# Nanobody edits against NodS

The target is nodulation protein S (NodS) from Archaea.

Target sequence: MTTRDPTDIFSEWALRNRDEGMENGHANSVDEMLNIVLPMLSTPFSAIDVGCGNGWVCRKLQSYDNCSKVVGIDGSIEMIVKAKDKGRGEFHLAKLPGWAPSQKFDLIHSMEFLYYLTNPLEMLQEFFNEWLNNKGILIAGVDHYLENTASHDWPESLNVNMTMLSEEQWKKGMIDAGFTDVETQRVGVRPGFVGTLAIFGRKP

Starting nanobody, numbered sequentially along the chain: QVQLQESGGGLVQAGGSLRLSCAVSGIIFSESLMYWYRQAPGKQRELVAIISIESETSYADSAKGRFTISRDNTKNTVYLQMDNLKPEDTAVYYCNADLRIILYWGQGTQVTVSS

Here is the predicted structure of the unmutated complex.
């Protein structure tokens, strides 16, 4: 057991102010992900950002007139402190799996989080069953996946476990969890980057 | 019924120390995140310290090195040890519990640091 807990790594990054570089690097991907889902959401809608880091996506979601509530959760205590310090928002320390919110949401958003879980497909089932309101939406983005070969050495480079799935495994996992209208697509594509794998599904 | 009862506030000279306590009842304390916040007159409430259910701690920059948060799950109590107090630490200090995103607040205890 020589690998590091991902939350310890993110806490170190927060203390060393690496969170703004991550925010800037992910901004285009997140913008495209939100553009996919925002037209489909109810008015009003509630949202949870899973792996919220310094809270920047939560603050972006809060800016929409039809967003009634946004909650950010992260397993890194230092990221949560930083999120609270950087501005308004509701941020909670939560380590997954084994934690669940006391309410359900219309939108689950997650960026650069799910592959840190040992069983991310089980987490999709929990999101579907326990976290989403009927007609709710899950939109998740991952940069670590089989078809992004540049990402394959990240677990070794960071000394952390990651669960690498293919695009088809992510899609099947969404379908098996019960989601409908399941789509995957590449977002944030630019020279030198094959894109974030965006994973979309709806709870009927 | 949920209750968070702060105590230990008061008047202290700069450079002094105080220990705040917050006794918690009506929720499962061992599953609750615990926070200390403070609010100075005319300012927004600000985070001072957080302690996780596994006793991992973190602090706002203004508190680092001077304040220590701790918890005793056998007494359902969270503490804030405040050392080397400064006049700018004058505020109402609030205990806050977070149980699966549901927040519970104490009434607050006044800390006044004279120069």
């Amino acid at each position: 057991m020589t690998t590091r807990d991902p939350t310890d790594i993110f806490s170190e990054w927060a203390l060393r102010n690496r969170d703004e570089g991550m925010e800037n690097g992910h901004a285009n991907s997140v913008d495209e992900m939100l553009n996919i889902v925002l037209p489909m959401l109810s008015t009003p809608f509630s949202a949870i950002d899973v792996g919220c880091g310094n809270g920047w996506v939560c603050r972006k979601l809060q800016s929409y007139d039809n967003c009634s509530k946004v909650v950010g959760i992260d397993g890194s205590i230092e990221m949560i402190v930083k999120a609270k310090d950087k501005g308004r928002g509701e941020f909670h320390l939560a380590k997954l799996p084994g934690w669940a919110p006391s309410q359900k949401f219309d939108l689950i958003h997650s960026m650069e989080f799910l592959y840190y879980l040992t069983n991310p497909l089980e987490m999709l089932q929990e999101f579907f069953n326990e976290w989403l309101n009927n007609k709710g939406i899950l939109i998740a983005g991952v940069d670590h996946y089989l078809e992004n070969t540049a990402s394959h050495d990240w677990p070794e480079s960071l000394n952390v476990n990651m669960t690498m799935l293919s695009e088809e495994q992510w899609k099947k996992g969404m379908i098996d969890a019960g989601f409908t209208d399941v789509e995957t697509q590449r977002v944030g594509v630019r020279p030198g980057f094959v894109g974030t794998l965006a994973i979309f599904g709806r709870k009927p | 019924q949920v209750q968070l009862q702060e105590s230990g506030g008061g008047l202290v000279q700069a450079g002094g120390s105080l220990r705040l306590s917050c006794a918690v009842s009506g929720i499962i304390f061992s599953e609750s995140l615990m926070y200390w916040y403070r609010q100075a007159p005319g300012k927004q409430r600000e985070l001072v310290a957080i302690i996780s259910i596994e006793s991992e701690t973190s602090y706002a920059d203004s508190a680092k090195g001077r304040f220590t948060i701790s918890r005793d799950n056998t007494k359902n109590t969270v503490y804030l040890q405040m050392d080397n107090l400064k006049p700018e630490d004058t505020a109402v200090y609030y205990c806050n519990a977070d149980l699966r995103i549901i927040l519970y607040w104490g009434q607050g205890t006044q800390v006044t640091v004279s120069s």

All structures and binding effects here come from computed models of the complex, not from measurements.

## Mutant 1

Binder Ser58, in CDR2, rests against target Ile77 and hydrogen-bonds to target Glu78. What does p.Ser58Ala do?

Predicted affinity increases greatly, and this becomes the working design. Ala58 gives up the hydrogen bond but keeps the Ile77 contact. A methyl group may suit this partly nonpolar helix face better than a hydroxyl, which must shed water to fit.

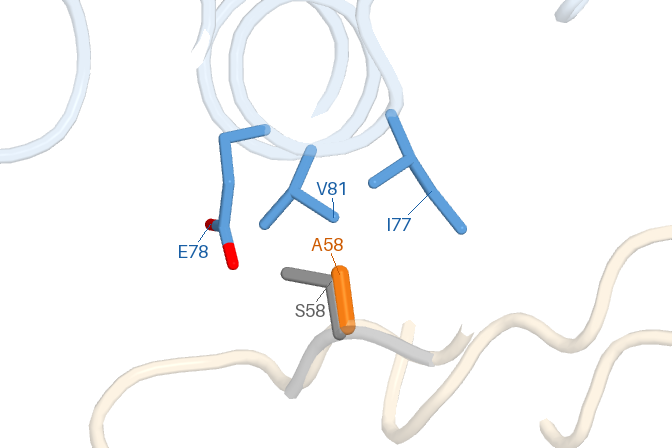
The p.Ser58Ala site, with the old side chain gray, the new one orange, and target Ile77, Glu78 and Val81 blue. Throughout, dashed lines are the polar contacts of just the one model drawn; a bond that most other predictions lack is treated as absent in the text.

## Mutant 2

Binder Tyr59 grazes target Val81, while binder Arg100, in CDR3, hydrogen-bonds to target Ser102 and the backbone of target Ala100. How does p.Tyr59Pro + p.Arg100Ser fare?

Computed binding goes down sharply, so neither edit is kept. Ser100 preserves the hydrogen bonds and Pro59 still grazes Val81, but binder Asp61 now lies near the like-charged target Asp85. That repulsion, strain from proline or the loss of arginine's long side chain could be responsible.

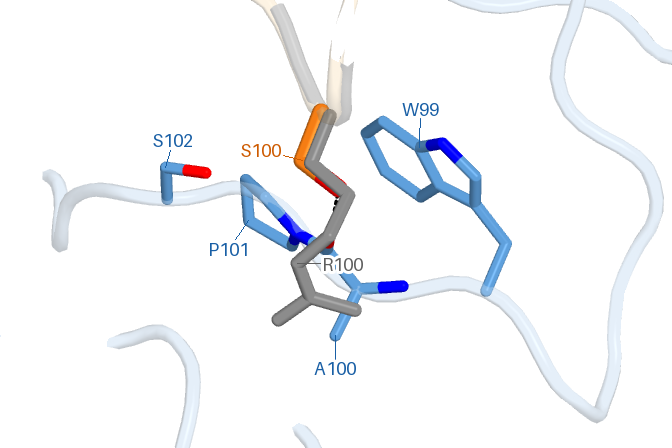
The p.Arg100Ser edit beside target Trp99, Ala100, Pro101 and Ser102.

## Mutant 3

In CDR1, binder Leu33 contacts target Leu93, and binder Tyr35 lies against target Lys84. What follows from p.Leu33Ile + p.Tyr35Pro?

The pair is predicted to be very harmful and is dropped. The nanobody can no longer be placed reliably on the target. Proline, which lacks a backbone amide hydrogen, plausibly disturbs the binder's strand here, although the edits are not tested separately.

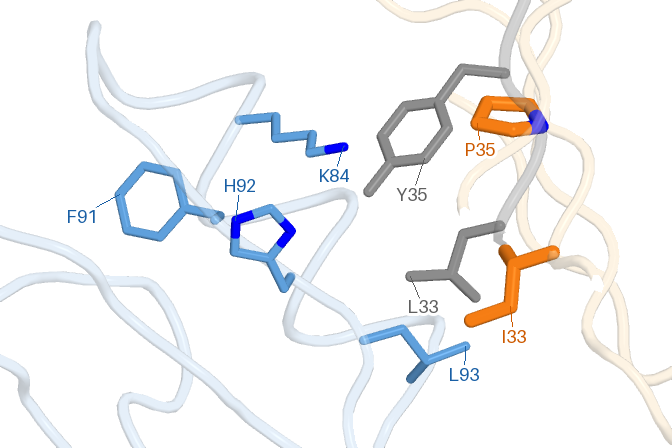
The p.Leu33Ile + p.Tyr35Pro sites with target Lys84, Phe91, His92 and Leu93.

## Mutant 4

Binder Arg100 holds the target loop at Ala100 and Ser102, and binder Ile101 nestles among target Val71, His92, Trp99, Pro101 and Gln103. What does p.Arg100Tyr + p.Ile101Val do?

This mutant is predicted to bind far worse, and the working design stands. Its position on the target is uncertain. Valine, one carbon smaller, may underfill the largely nonpolar pocket, but the tyrosine could also contribute.

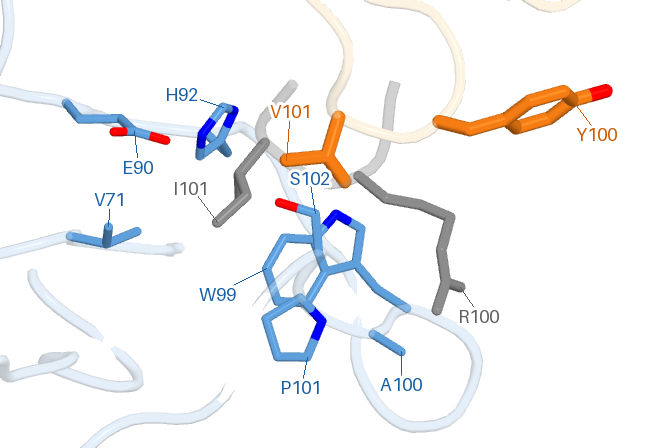
The p.Arg100Tyr + p.Ile101Val sites amid target residues including Val71, His92, Trp99 and Pro101.

## Mutant 5

Binder Tyr35 meets target Lys84, and binder Leu103, in CDR3, leans on target His92. How does p.Tyr35Leu + p.Leu103Phe compare?

Predicted affinity decreases steeply, and both edits are discarded. No dependable arrangement of the complex emerges. A rigid phenyl ring might crowd His92, perhaps compounded by reduced packing at Lys84.

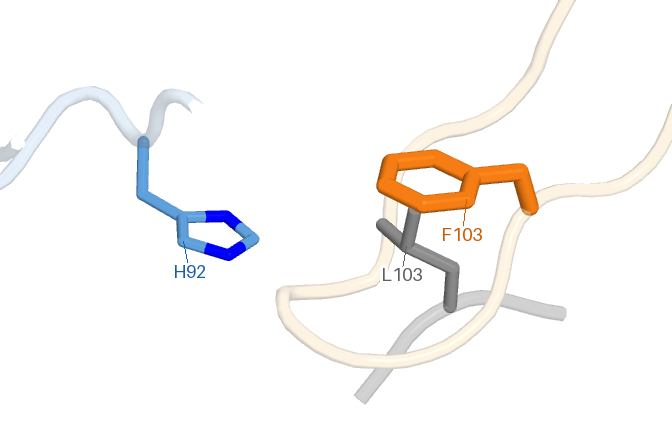
The p.Leu103Phe edit next to target His92.

## Mutant 6

Binder Ala58 touches target Ile77, and binder Ile102 sits against target Ser102. What is the effect of p.Ala58Gly + p.Ile102Asp?

Computed binding goes up, and both edits enter the working design. Gly58 only skims target Ile77, Glu78 and Val81, while Asp102 hydrogen-bonds to target Ser102. A carboxylate is probably a better partner than a hydrocarbon for that polar loop residue, though the gain belongs to the pair.

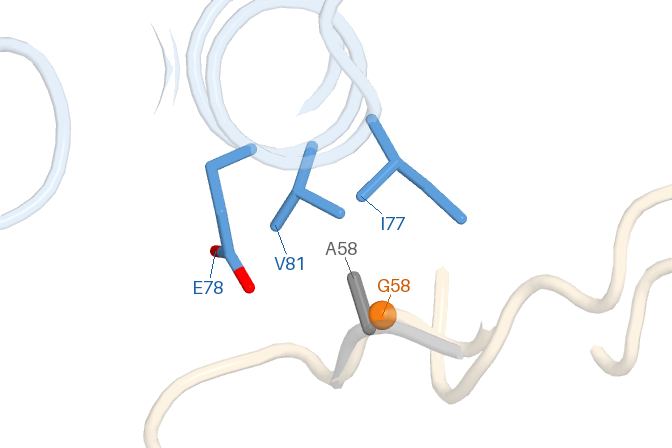
The p.Ala58Gly edit facing target Ile77, Glu78 and Val81.

## Mutant 7

Binder Ile28 has no stable contact with the target, whereas binder Leu33 rests on target Leu93. What comes of p.Ile28Thr + p.Leu33Val?

The pair is expected to help and is carried forward. Thr28 stays off the interface, and Val33 keeps the Leu93 contact. Binder Ile50 trades target Val81 for Leu93, and binder Arg100 gains target Pro101, although binder Glu56 approaches the like-charged target Asp8. The shorter valine may let its neighbors settle closer, but its role is not isolated.

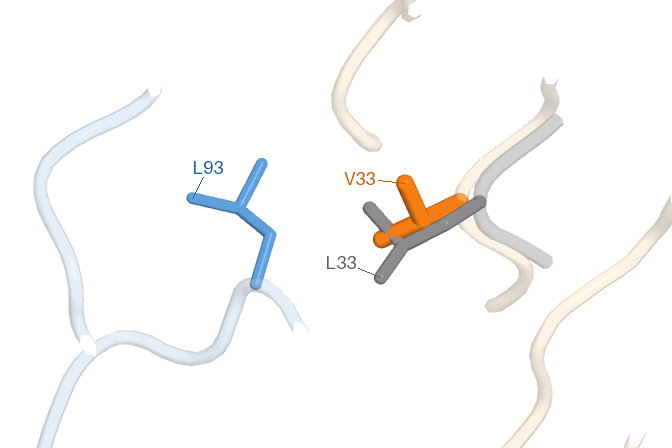
The p.Leu33Val edit beside target Leu93.

## Mutant 8

Binder Glu31 has no regular partner on the target, and binder Asp102 hydrogen-bonds to target Ser102. What does p.Glu31Leu + p.Asp102Gly do?

Computed binding falls a long way, so the working design is retained. Neither new residue engages the target. Among other shifts, binder Glu56 loses its salt bridge to target Lys95, and binder Arg100 leaves target Pro101. Glycine may loosen CDR3 as well as removing a hydrogen bond, though Leu31 could share the blame.

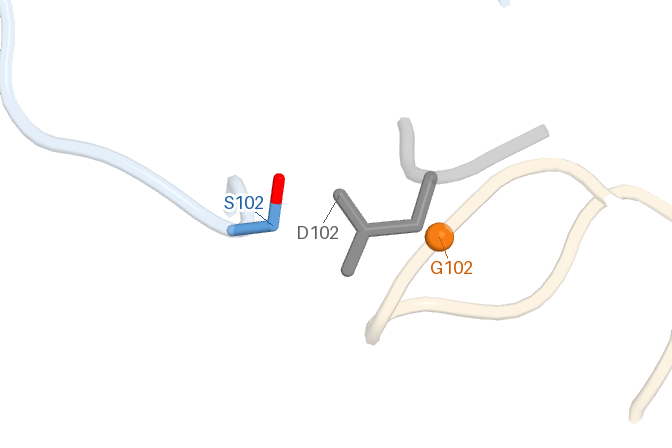
The p.Asp102Gly edit with target Ser102.

## Mutant 9

Binder Leu103 lies against target His92. What happens with p.Leu103Ser?

The edit is predicted to be harmless but brings no gain and is not kept. Ser103 makes no lasting contact, which suggests that leucine's touch on His92 contributes little.

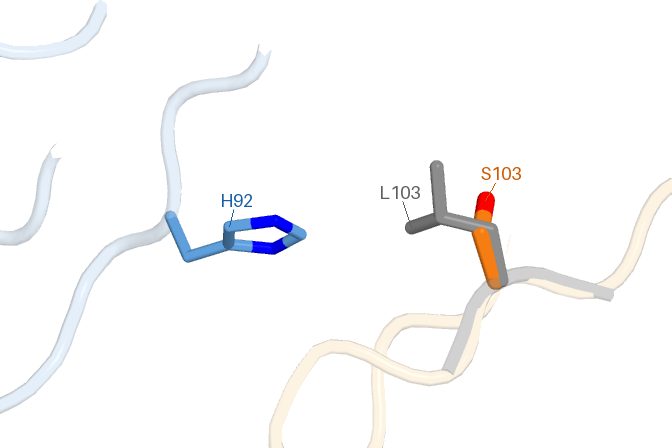
The p.Leu103Ser edit with target His92.

## Mutant 10

Binder Glu31 lacks a steady contact, and binder Gly58 skims target Ile77, Glu78 and Val81. How does p.Glu31Arg + p.Gly58Ala fare?

Predicted affinity is about level, and the working design stays. Arg31 hydrogen-bonds to the backbone of target Gly98, and Ala58 regains packing against Ile77, without evident benefit. Alanine and glycine seem similarly acceptable here, which hints that Asp102 matters more in mutant 6.

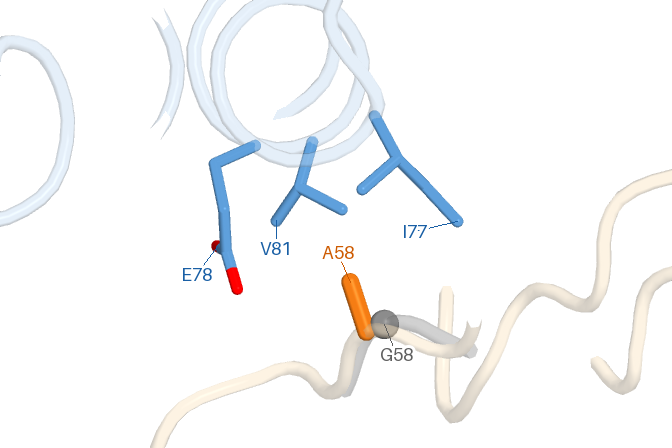
The p.Gly58Ala edit near target Ile77, Glu78 and Val81.

## Mutant 11

Binder Thr57, in CDR2, only brushes target Ile77. What does p.Thr57Leu change?

Computed binding hardly moves, and the edit is set aside. Leu57 lightly touches target Ile77 and Glu78, while binder Ile50 swaps target Leu93 for Val81. Position 57 is probably too peripheral for added nonpolar bulk to become buried.

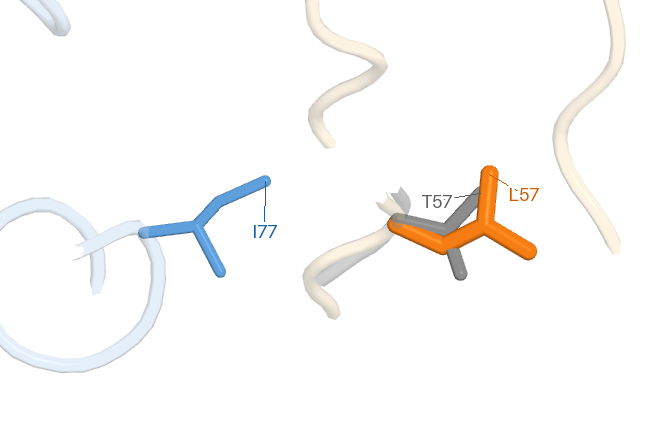
The p.Thr57Leu edit beside target Ile77.

## Mutant 12

Binder Asp98 presses against target His92 and hydrogen-bonds to it, while binder Asp102 bonds to target Ser102. What results from p.Asp98His + p.Asp102Gln?

The pair is expected to hurt badly and is rejected. The modelled complex is too uncertain to show new contacts. Both edits replace a short carboxylate with a larger group, which may spoil the hydrogen-bond geometry of CDR3.

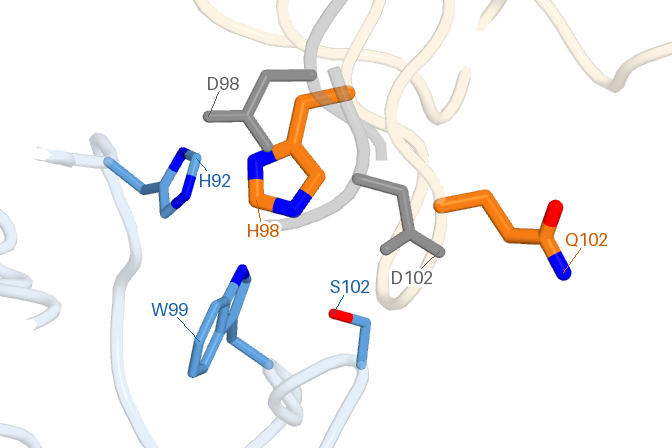
The p.Asp98His + p.Asp102Gln sites with target His92, Trp99 and Ser102.

## Mutant 13

Binder Ile50, in CDR2, spans target Ile77 and Leu93, and binder Arg100 lies along target Ala100, Pro101 and Ser102. What does p.Ile50Tyr + p.Arg100Gln do?

Predicted affinity decreases greatly, leaving the working design as it is. The nanobody finds no well-defined seat. Tyrosine may be too bulky between the target's helix and strand, and glutamine may cover the loop less well; the two effects cannot be separated.

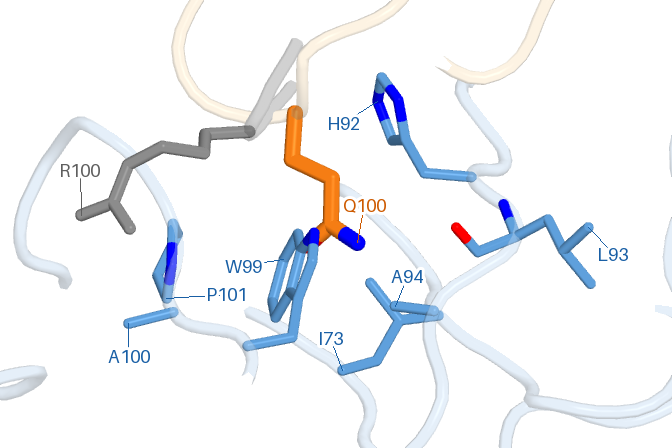
The p.Arg100Gln edit, overlaid on the working design's pose, with target residues including Trp99, Ala100 and Pro101.

## Mutant 14

Binder Val33 contacts target Leu93, and binder Tyr35 rests on target Lys84. How does p.Val33Ile + p.Tyr35Leu compare?

It is predicted to bind about equally well and is not adopted. Ile33 keeps the Leu93 contact, while Leu35 only just reaches Lys84. This tolerance points toward Pro35 in mutant 3 and Phe103 in mutant 5 as the likelier problems, although those mutants have a different background.

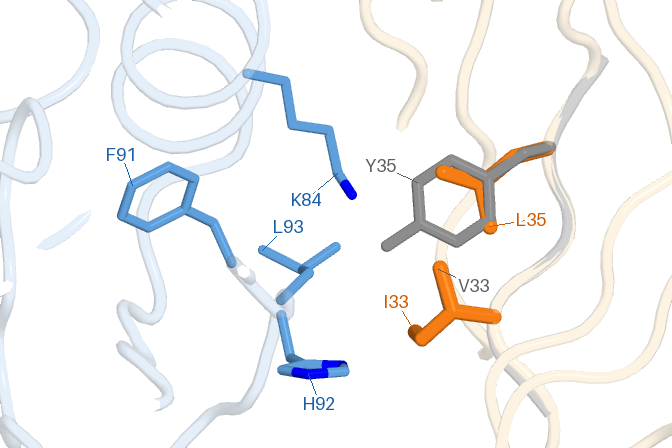
The p.Val33Ile + p.Tyr35Leu sites with target Lys84, Phe91, His92 and Leu93.

## Mutant 15

Binder Tyr59 brushes target Val81, and binder Arg100 follows the target loop from Ala100 to Ser102. What is the effect of p.Tyr59Leu + p.Arg100Tyr?

Computed binding is essentially unchanged, so the working design stands. Leu59 still brushes Val81. Tyr100 loses the hydrogen bond to Ala100 but lies against target Trp99 and keeps its backbone bonds to Ser102. Aromatic packing may compensate, which casts suspicion on Val101 in mutant 4.

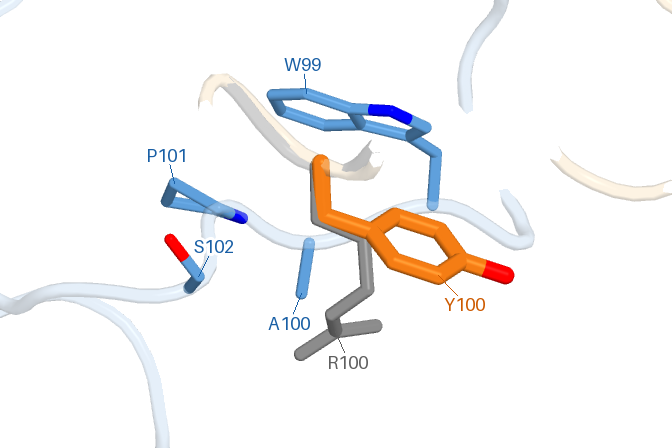
The p.Arg100Tyr edit beside target Trp99, Ala100, Pro101 and Ser102.

## Mutant 16

Binder Tyr35 leans on target Lys84, and binder Tyr59 grazes target Val81. What follows from p.Tyr35Arg + p.Tyr59His?

The pair is predicted to be very harmful and is dropped. The nanobody shifts, neither new residue holds a contact, and binder Ile50 leaves target Leu93. Repulsion between arginine and the positive Lys84 is a plausible cause, though His59 may contribute.

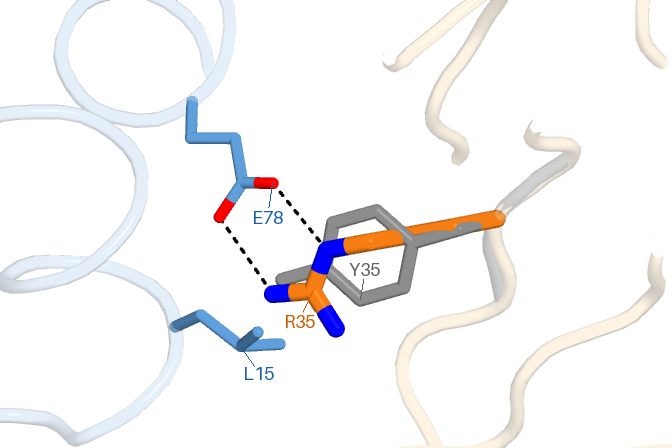
The p.Tyr35Arg edit, with the old binder overlaid on the new pose, alongside target Leu15 and Glu78.

## Mutant 17

Binder Val33 sits against target Leu93, and binder Glu54 is just within reach of target Lys95. What does p.Val33Ile + p.Glu54Asp do?

The edits are expected neither to help nor to hurt, and they are not kept. Ile33 again meets Leu93, while the shorter Asp54 loses touch with Lys95, a contact that appears dispensable.

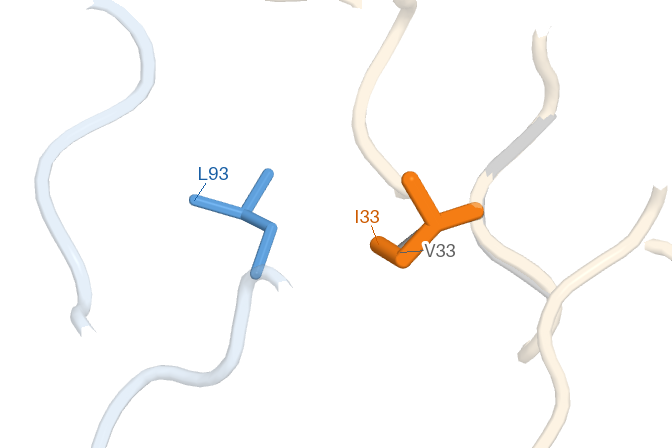
The p.Val33Ile edit next to target Leu93.

## Mutant 18

Binder Asp98 both touches and hydrogen-bonds to target His92. What happens with p.Asp98Tyr?

Computed binding goes down sharply, and the edit is rejected. No trustworthy placement is found. The large ring probably cannot reproduce aspartate's compact pairing with histidine, an explanation that also fits mutant 12.

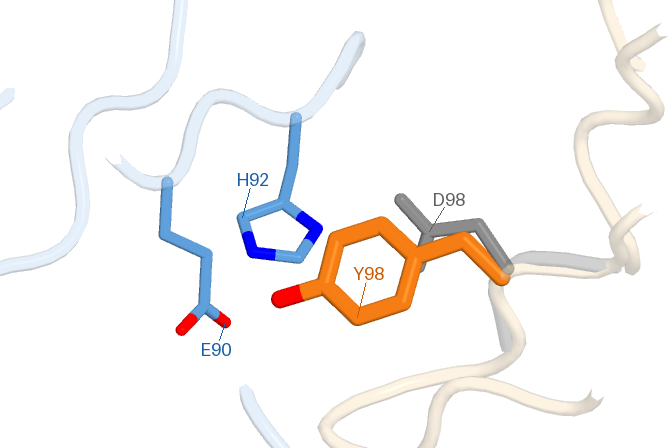
The p.Asp98Tyr edit, overlaid on the working design's pose, with target Glu90 and His92.

## What the predictions favor

The best design in the series is mutant 7, predicted to bind far better than the start, from which it differs by p.Ile28Thr + p.Leu33Val + p.Ser58Gly + p.Ile102Asp.

Final sequence: QVQLQESGGGLVQAGGSLRLSCAVSGITFSESVMYWYRQAPGKQRELVAIISIESETGYADSAKGRFTISRDNTKNTVYLQMDNLKPEDTAVYYCNADLRIDLYWGQGTQVTVSS

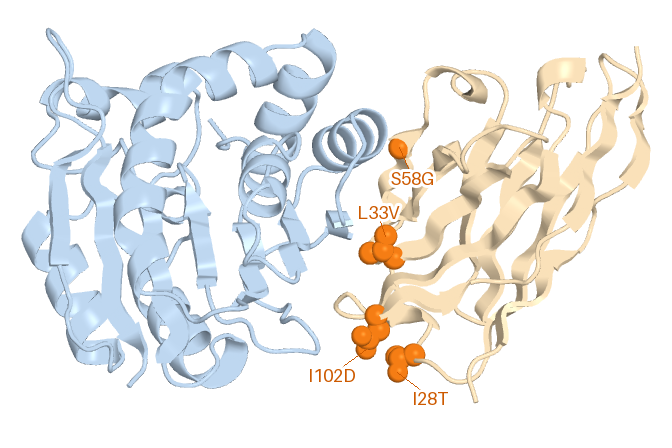
The final complex, with the target pale blue, the binder pale orange and side chains that differ from the start as orange spheres.

In CDR3, the predictions favor a short hydrogen-bond acceptor, Asp98, against target His92, and nonpolar Ile101 among target His92, Trp99, Pro101, Gln103 and Phe105. Target Ser102 is met by the binder's polar Asp102 and the backbone of its residue 100, where a large side chain, arginine or tyrosine, appears suitable.

Elsewhere they favor a tiny residue, glycine or alanine, at binder position 58, and an aliphatic one such as valine or isoleucine at 33 against target Leu93. Binder Ile50 bridges target Ile77 and Leu93, and binder position 35 accepts tyrosine or leucine near target Lys84. Binder Tyr37, Leu47 and Glu56, never varied, respectively supply a hydrogen bond to target Lys84, packing against Val81 and a salt bridge to Lys95. Binder positions 54 and 57 appear tolerant, and 103 accepts serine.

The predictions argue most directly against tyrosine at binder position 98 and serine at 58. With less certainty, because the edits come in pairs, they also disfavor proline or arginine at 35, proline at 59, aromatic bulk at 50 or 103, a smaller residue at 101 and glycine at 102.